A leucine perched beside a phenylalanine in a short loop marks the site on our target, a DUF4440 domain-containing protein from Bacillales. Facing it is a helical minibinder of 93 residues. Every structure and change in binding described here comes from computer prediction, with nothing measured at the bench.

Target sequence: MSNQEDLKAIGTLFARLNDAWNKGDGEAYGNCFTEDADYVTFLGQHLKGRKQIADVHQMLFNGPLKGSVLEYSSLSDLQPRFIAPDAAIVHAIGEVRLAEQAYDPNDRGSINTNVVVKQKGEWKLTAFHNCRIQPMPQGKR

Starting binder: GDDDDDDDDDDEDRARLRRLMKRVAKIVKRDVENFRNGEPDPDEYGREYQAIMREATPEERDRLLDFYMIFLIGVLDGKDEDDALDEALEYVN

Predicted structure:
Amino acid sequence: MSNQEDLKAIGTLFARLNDAWNKGDGEAYGNCFTEDADYVTFLGQHLKGRKQIADVHQMLFNGPLKGSVLEYSSLSDLQPRFIAPDAAIVHAIGEVRLAEQAYDPNDRGSINTNVVVKQKGEWKLTAFHNCRIQPMPQGKR
Amino acid sequence: GDDDDDDDDDDEDRARLRRLMKRVAKIVKRDVENFRNGEPDPDEYGREYQAIMREATPEERDRLLDFYMIFLIGVLDGKDEDDALDEALEYVN
């Protein structure tokens, strides 16, 4: 499979992840991940495996994330860095807006580092590590 | 003095947030039980949580989400519920 096909497939993977969030579908969200994936939240919590990723997100989508919107800044410009023919590192920048909340441009922006792998012809996330984007601490002049 | 500094507003804000967190904890406990029993009720979960959110300020809402996540994941990982509650309260307070 060509590099261009893999780039398109990885873009489609992240579009599926985004769509699953916006539909509140924890199973679809978890299915973007390998069975044994590692998922680290912006709070440093470690979810282990597809089932826990799916279950935790479904419960969040039923509660505090109900009606929330995840928006990646550019799905067509992810620029994966291939570390092997079947593995790549992807940085994605996104924002979650909560349904009950007035807009706050400084809230819930994040960058995540992802490892994606190709298994049986299909690209999936096998590692996801999220970091909230925060202002620099005020330092000395 | 110490009695009149800015800490009075912070103490009341923390007490209010803690009360909201405890109400959220009741929702989390029930959601987990129902989810494990194959009986989730997403409409009821959403309505109860949204009622709390309507009382909360925008800053409190963000912290309540963090609390929800920490407590939920602690309970799902098999932590004792009181320990998971204490950890979540300490982390976001």

That leucine is the target's L43. The binder's third helix runs past it and alongside a target helix bearing V56, M59 and L60, while its second helix meets the target's N62, G63 and P64. All mutations are in the binder, and each design is built on the incumbent, the best so far.

What does F35W/D62R/L76W do to the starting binder? Predicted affinity is lower. W35 keeps the old phenylalanine's contacts with the target's D55, Q58 and M59, and W76 reaches beyond V56 to Q52, D55 and M59. Reversing the charge at 62, however, removes its salt bridges to the target's R108 and R132, which may outweigh the added contact.

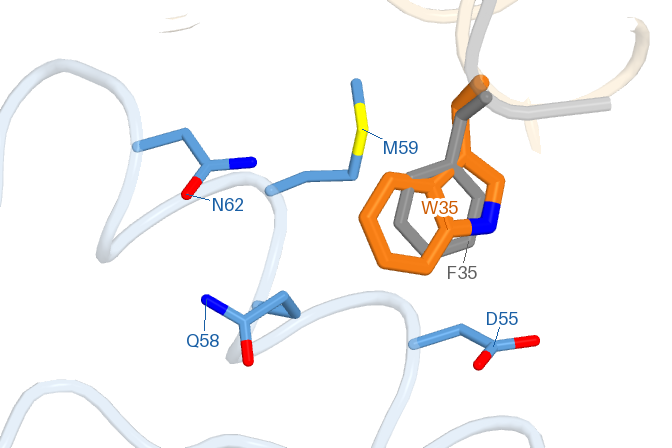
F35W beside the target's D55, Q58, M59 and N62, with the old side chain gray, the new one orange and target residues blue. Throughout, dashed lines are the polar contacts of just the one model drawn; the text goes by what most predictions agree on, which may be fewer bonds.

How does P58V/L65A/L72F compare? It lowers predicted affinity. Alanine at binder position 65 only grazes the target's P64 and L98, where leucine sat snugly. F72 keeps the target's M59 but loses L60, and V58 just brushes Q101. The binder also shifts, perhaps because its nonpolar face fits less well.

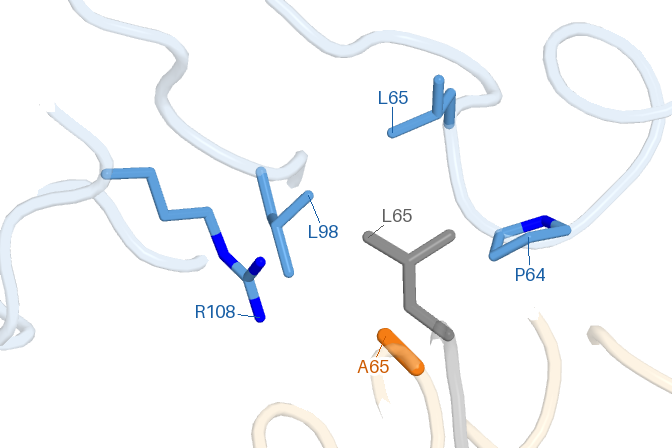
L65A with the target's P64, L65, L98 and R108.

What about P42Q/D43P/D62E? Modelled affinity falls. Binder position 42 leaves the target's N62, and 43 loses its salt bridge to K66. E62 still pairs with the target's R108, though not R132. Proline lacks a backbone NH, so moving it along the second helix could also disturb that segment.

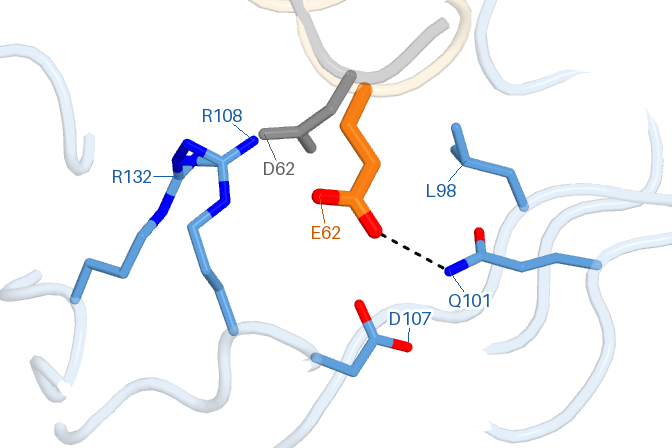
D62E near the target's L98, Q101, D107, R108 and R132.

Where does Y49N/L65W/Y68L leave the binder? Its predicted affinity is lower. N49 still meets the target's G63 and P64, W65 trades L98 for L60 and the target's own L65, and L68 keeps P64 but not L60. All three contacts with P64 survive, so the loss may lie in how well these shapes fit around it.

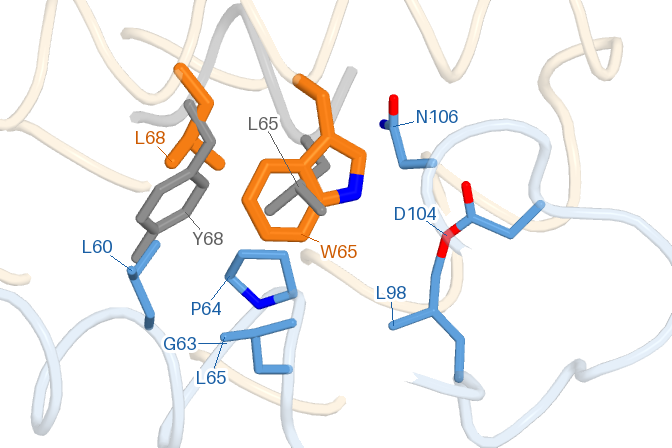
L65W and Y68L around the target's L60, P64, L65 and L98.

What follows from D43Y/Q50F/D62L? Affinity is predicted to be lower. F50 adds the target's K66 to its existing contact with E100. But neither tyrosine nor leucine is charged, and the binder's salt bridges from 43 to K66 and from 62 to R108 and R132 vanish, a plausible cost.

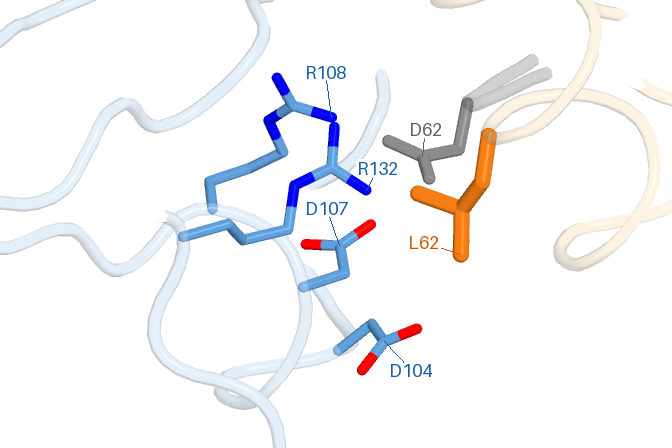
D62L facing the target's D104, D107, R108 and R132.

How does D31N/D43A/I73K fare? Computed affinity drops. N31 and K73 form hydrogen bonds to the target's backbone at M59 and H46, respectively. Yet K73 keeps only L47 of isoleucine's contacts with Q45, L47 and V56, and A43 loses the K66 salt bridge. The new bonds apparently cannot make up for this.

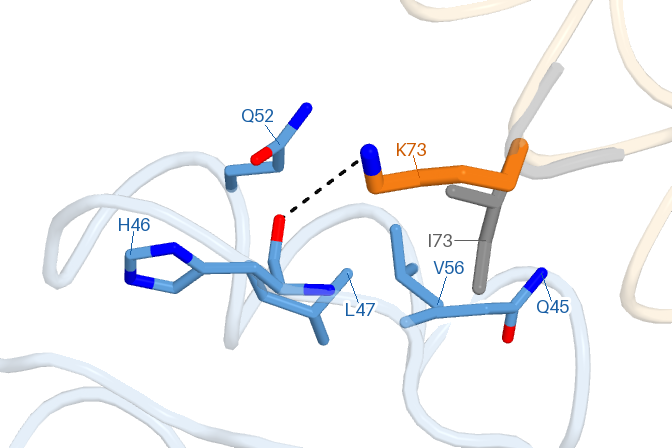
I73K among the target's Q45, H46, L47, Q52 and V56.

What happens with F35L/Q50F/D66I? Predicted affinity is much lower. I66 stays against the target's L43, and F50 moves from E100 to K66 and A102. On the binder's first helix, L35 no longer holds the target's D55, Q58 and M59, suggesting that an aromatic ring is needed to span that gap.

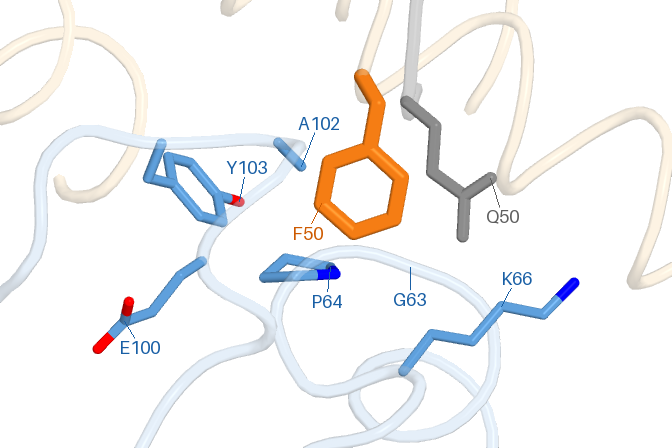
Q50F near the target's K66, E100 and A102.

And with P42R/Y49W/I73L? The model predicts far lower affinity. R42 loses the target's N62, while W49 retains G63 and P64. L73 slips from the target's L47 and V56 toward T41, and the binder's D66 comes off L43. Leucine is as greasy as isoleucine but branches farther out, so shape may matter here.

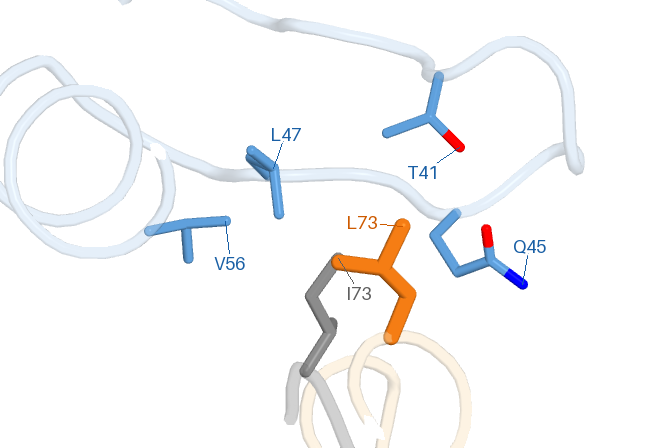
I73L with the target's T41, Q45, L47 and V56.

What is the effect of Y49F/P58V/L72Q? Expected affinity is lower. Lacking the hydroxyl, F49 keeps the target's P64 but not G63, and V58 merely skims D104. Q72 holds the target's M59 and loses L60, as phenylalanine did, hinting that leucine suits this nonpolar spot better than either.

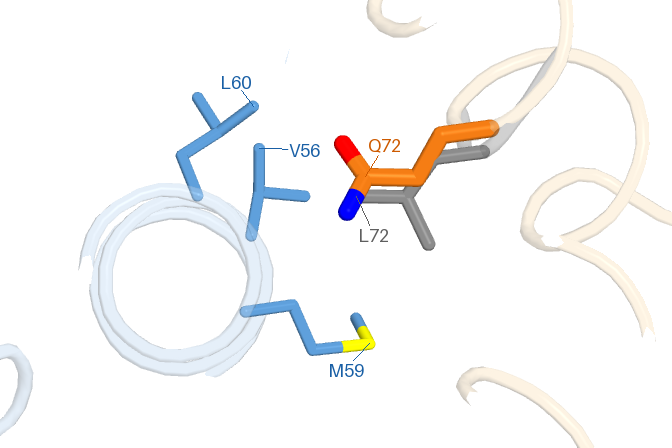
L72Q against the target's V56, M59 and L60.

What comes of D66Y/Y68R/M69F? Predicted affinity falls steeply. The model cannot place the binder with confidence, so no new contacts can be read. The old side chains covered the target's T41, F42, L43, L60 and P64. Rigid rings might crowd that surface and arginine might suit it poorly, but this is conjecture.

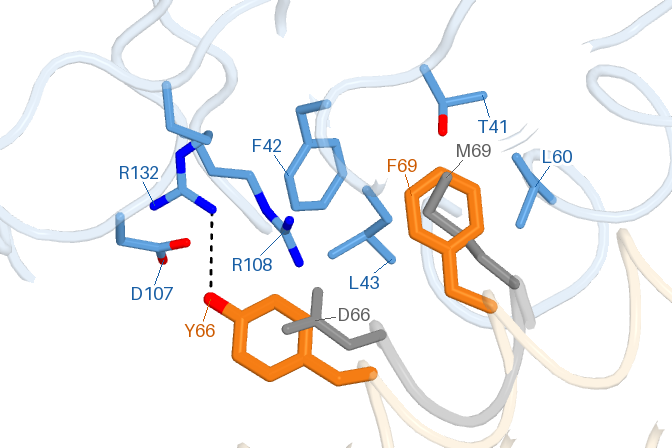
M69F and D66Y with the target's T41, F42, L43 and L60.

Does D31I/Y45Q/I73E shift the balance? Predicted affinity goes down. I31 settles against the target's M59, but glutamine at binder position 45 scarcely reaches N62. E73 hydrogen-bonds to the target's Q45 while abandoning L47 and V56, nonpolar neighbours that a carboxylate probably serves badly.

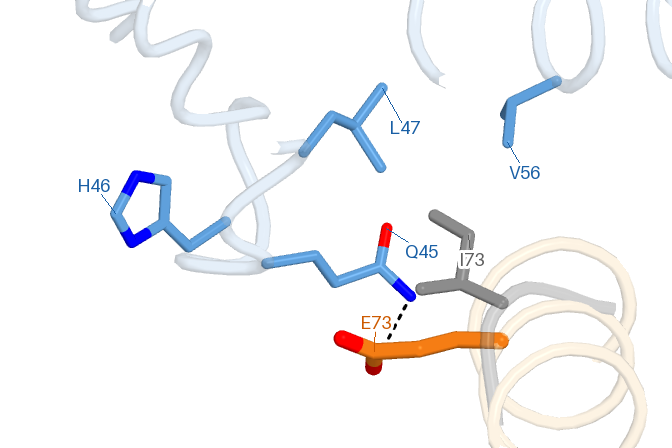
I73E beside the target's Q45, H46, L47 and V56.

What does R14K/D77Q/Y91R bring? Predicted affinity is higher, and this design becomes the incumbent. Aspartate at 77 hardly reached the target's Q52, whereas the longer glutamine rests against it and hydrogen-bonds to both it and the H46 backbone. R91 replaces tyrosine's contact with the target's L43 by a hydrogen bond to that residue's backbone. Position 14 stays clear of the target. The new bonds, made without giving up I73, plausibly explain the gain.

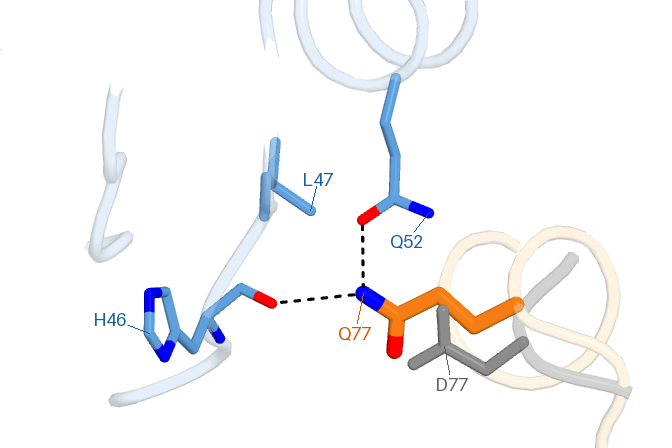
D77Q with the target's H46, L47 and Q52.

How does D62E/M69Q/K79E compare with this incumbent? Predicted affinity is about the same, so the incumbent stays. E62 keeps its bridges to the target's R108 and R132, and position 79 makes no lasting contact. Q69 gives up the target's T41, F42, L43 and Q45 backbone for L60. The contacts do not explain why this costs so little.

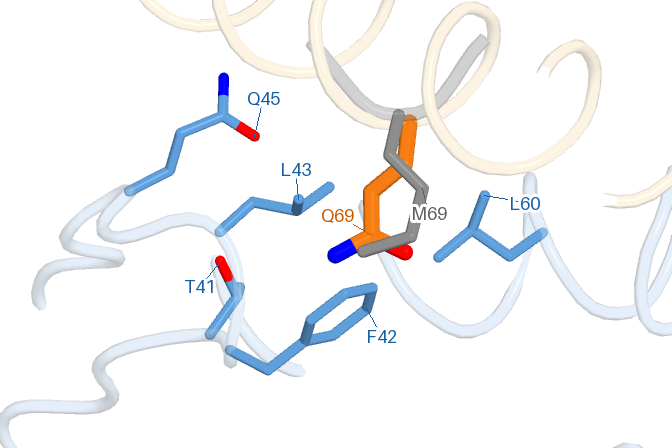
M69Q among the target's T41, F42, L43, Q45 and L60.

What of M53Y/R54K/P58L? Modelled affinity is essentially unchanged, and the mutations are not kept. Y53 hydrogen-bonds to the target's A99 backbone, L58 leans on Q101, and position 54 remains out of contact. Extra contact along this edge of the site seems to add little.

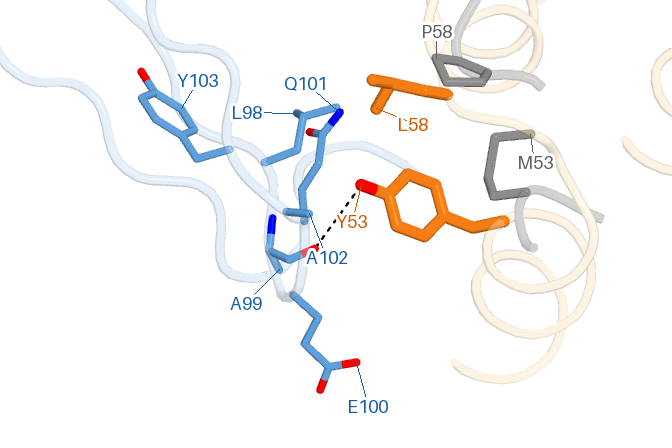
M53Y and P58L near the target's A99, E100 and Q101.

What results from L65E/I70S/I73S? Computed affinity is far lower. E65 exchanges the target's P64 for salt bridges with R108 and R132. S70 leaves the target's L43 to hydrogen-bond with Q45, and S73 is too short to do more than brush Q45, L47 and V56. These polar contacts appear a poor substitute for buried hydrocarbon.

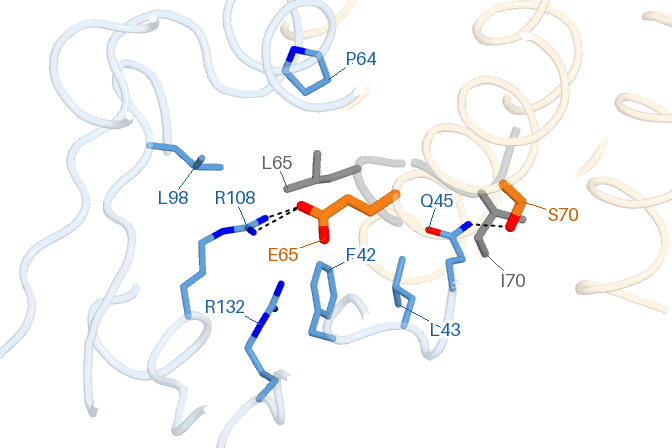
L65E and I70S with the target's L43, Q45, P64, R108 and R132.

Does D62E/D66A/Y68F make a difference? Predicted affinity holds level, leaving the incumbent in place. E62 bridges to the target's R132 but not R108, A66 still touches L43, and F68 covers L60 and P64 as tyrosine did. Neither the charge at 66 nor the hydroxyl at 68 looks essential.

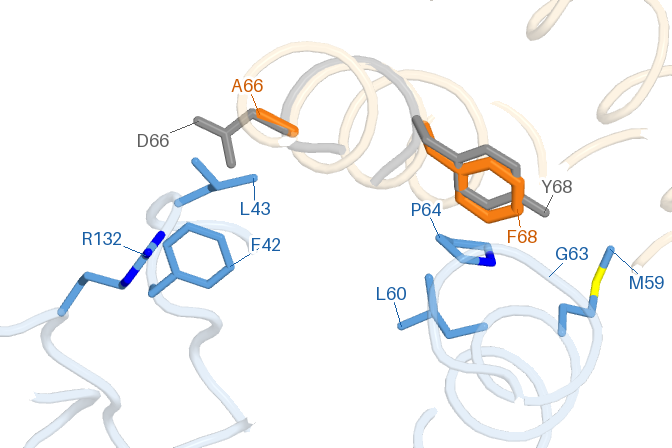
Y68F and D66A beside the target's F42, L43, L60 and P64.

Where does K26P/Y68L/L76V land? Affinity is predicted to be higher, making this the new incumbent. V76 adds the target's Q52 to leucine's contacts with V56 and M59. L68 keeps only the target's P64, position 26 stays off the interface, and the binder's D62 loses its bridge to R132. Smaller side chains may let the third helix seat better, but Y68L also appeared in a design with lower predicted affinity, and no mutation can take sole credit.

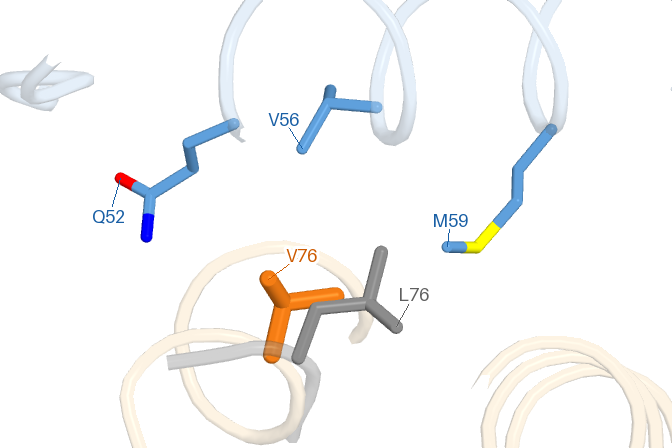
L76V against the target's Q52, V56 and M59.

How does Y49E/R61K/I73F turn out? Predicted affinity is sharply lower. E49 loses the target's G63 and P64, and K61 only grazes Q101. F73 keeps isoleucine's partners and adds the target's T41, yet the binder's Q77 no longer rests against Q52. Uncovering the proline and wedging in a larger ring could both contribute.

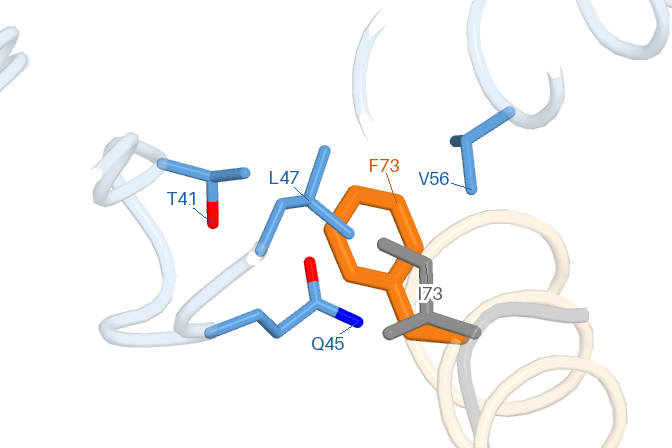
I73F with the target's T41, Q45, L47 and V56.

The best design overall therefore carries R14K/K26P/Y68L/L76V/D77Q/Y91R. Its predicted affinity is far higher than the starting binder's, and its interface is modelled with confidence.

Final binder: GDDDDDDDDDDEDKARLRRLMKRVAPIVKRDVENFRNGEPDPDEYGREYQAIMREATPEERDRLLDFLMIFLIGVVQGKDEDDALDEALERVN

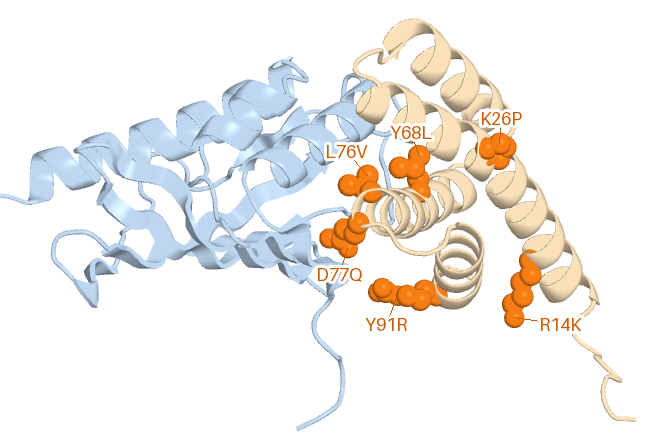
The whole final complex, with the target pale blue, the binder pale orange and side chains that differ from the start as orange spheres.

What, then, does this target want? The predictions favor a largely nonpolar third helix, with binder L65 at the target's P64 and L98, I70 at L43, L72 at M59 and L60, and I73 at L47 and V56. Every design replacing binder residue 65, 72 or 73 has lower predicted affinity, though always with other mutations present. Compact L68 and V76 fit the best design, and M69 covers the target's T41 to L43, although glutamine seems tolerated there.

Around this core, the predictions favor binder F35 against the target's helix, P42 and Y45 at N62, and Y49 over G63 and P64. They also favor an acid at 62 facing the target's arginines, and long polar side chains, Q77 and R91, reaching the target's Q52 and its backbone at H46 and L43. They disfavor trading nonpolar core contacts for salt bridges or hydrogen bonds at 65, 70 and 73, and assuming that a bigger ring will fit better.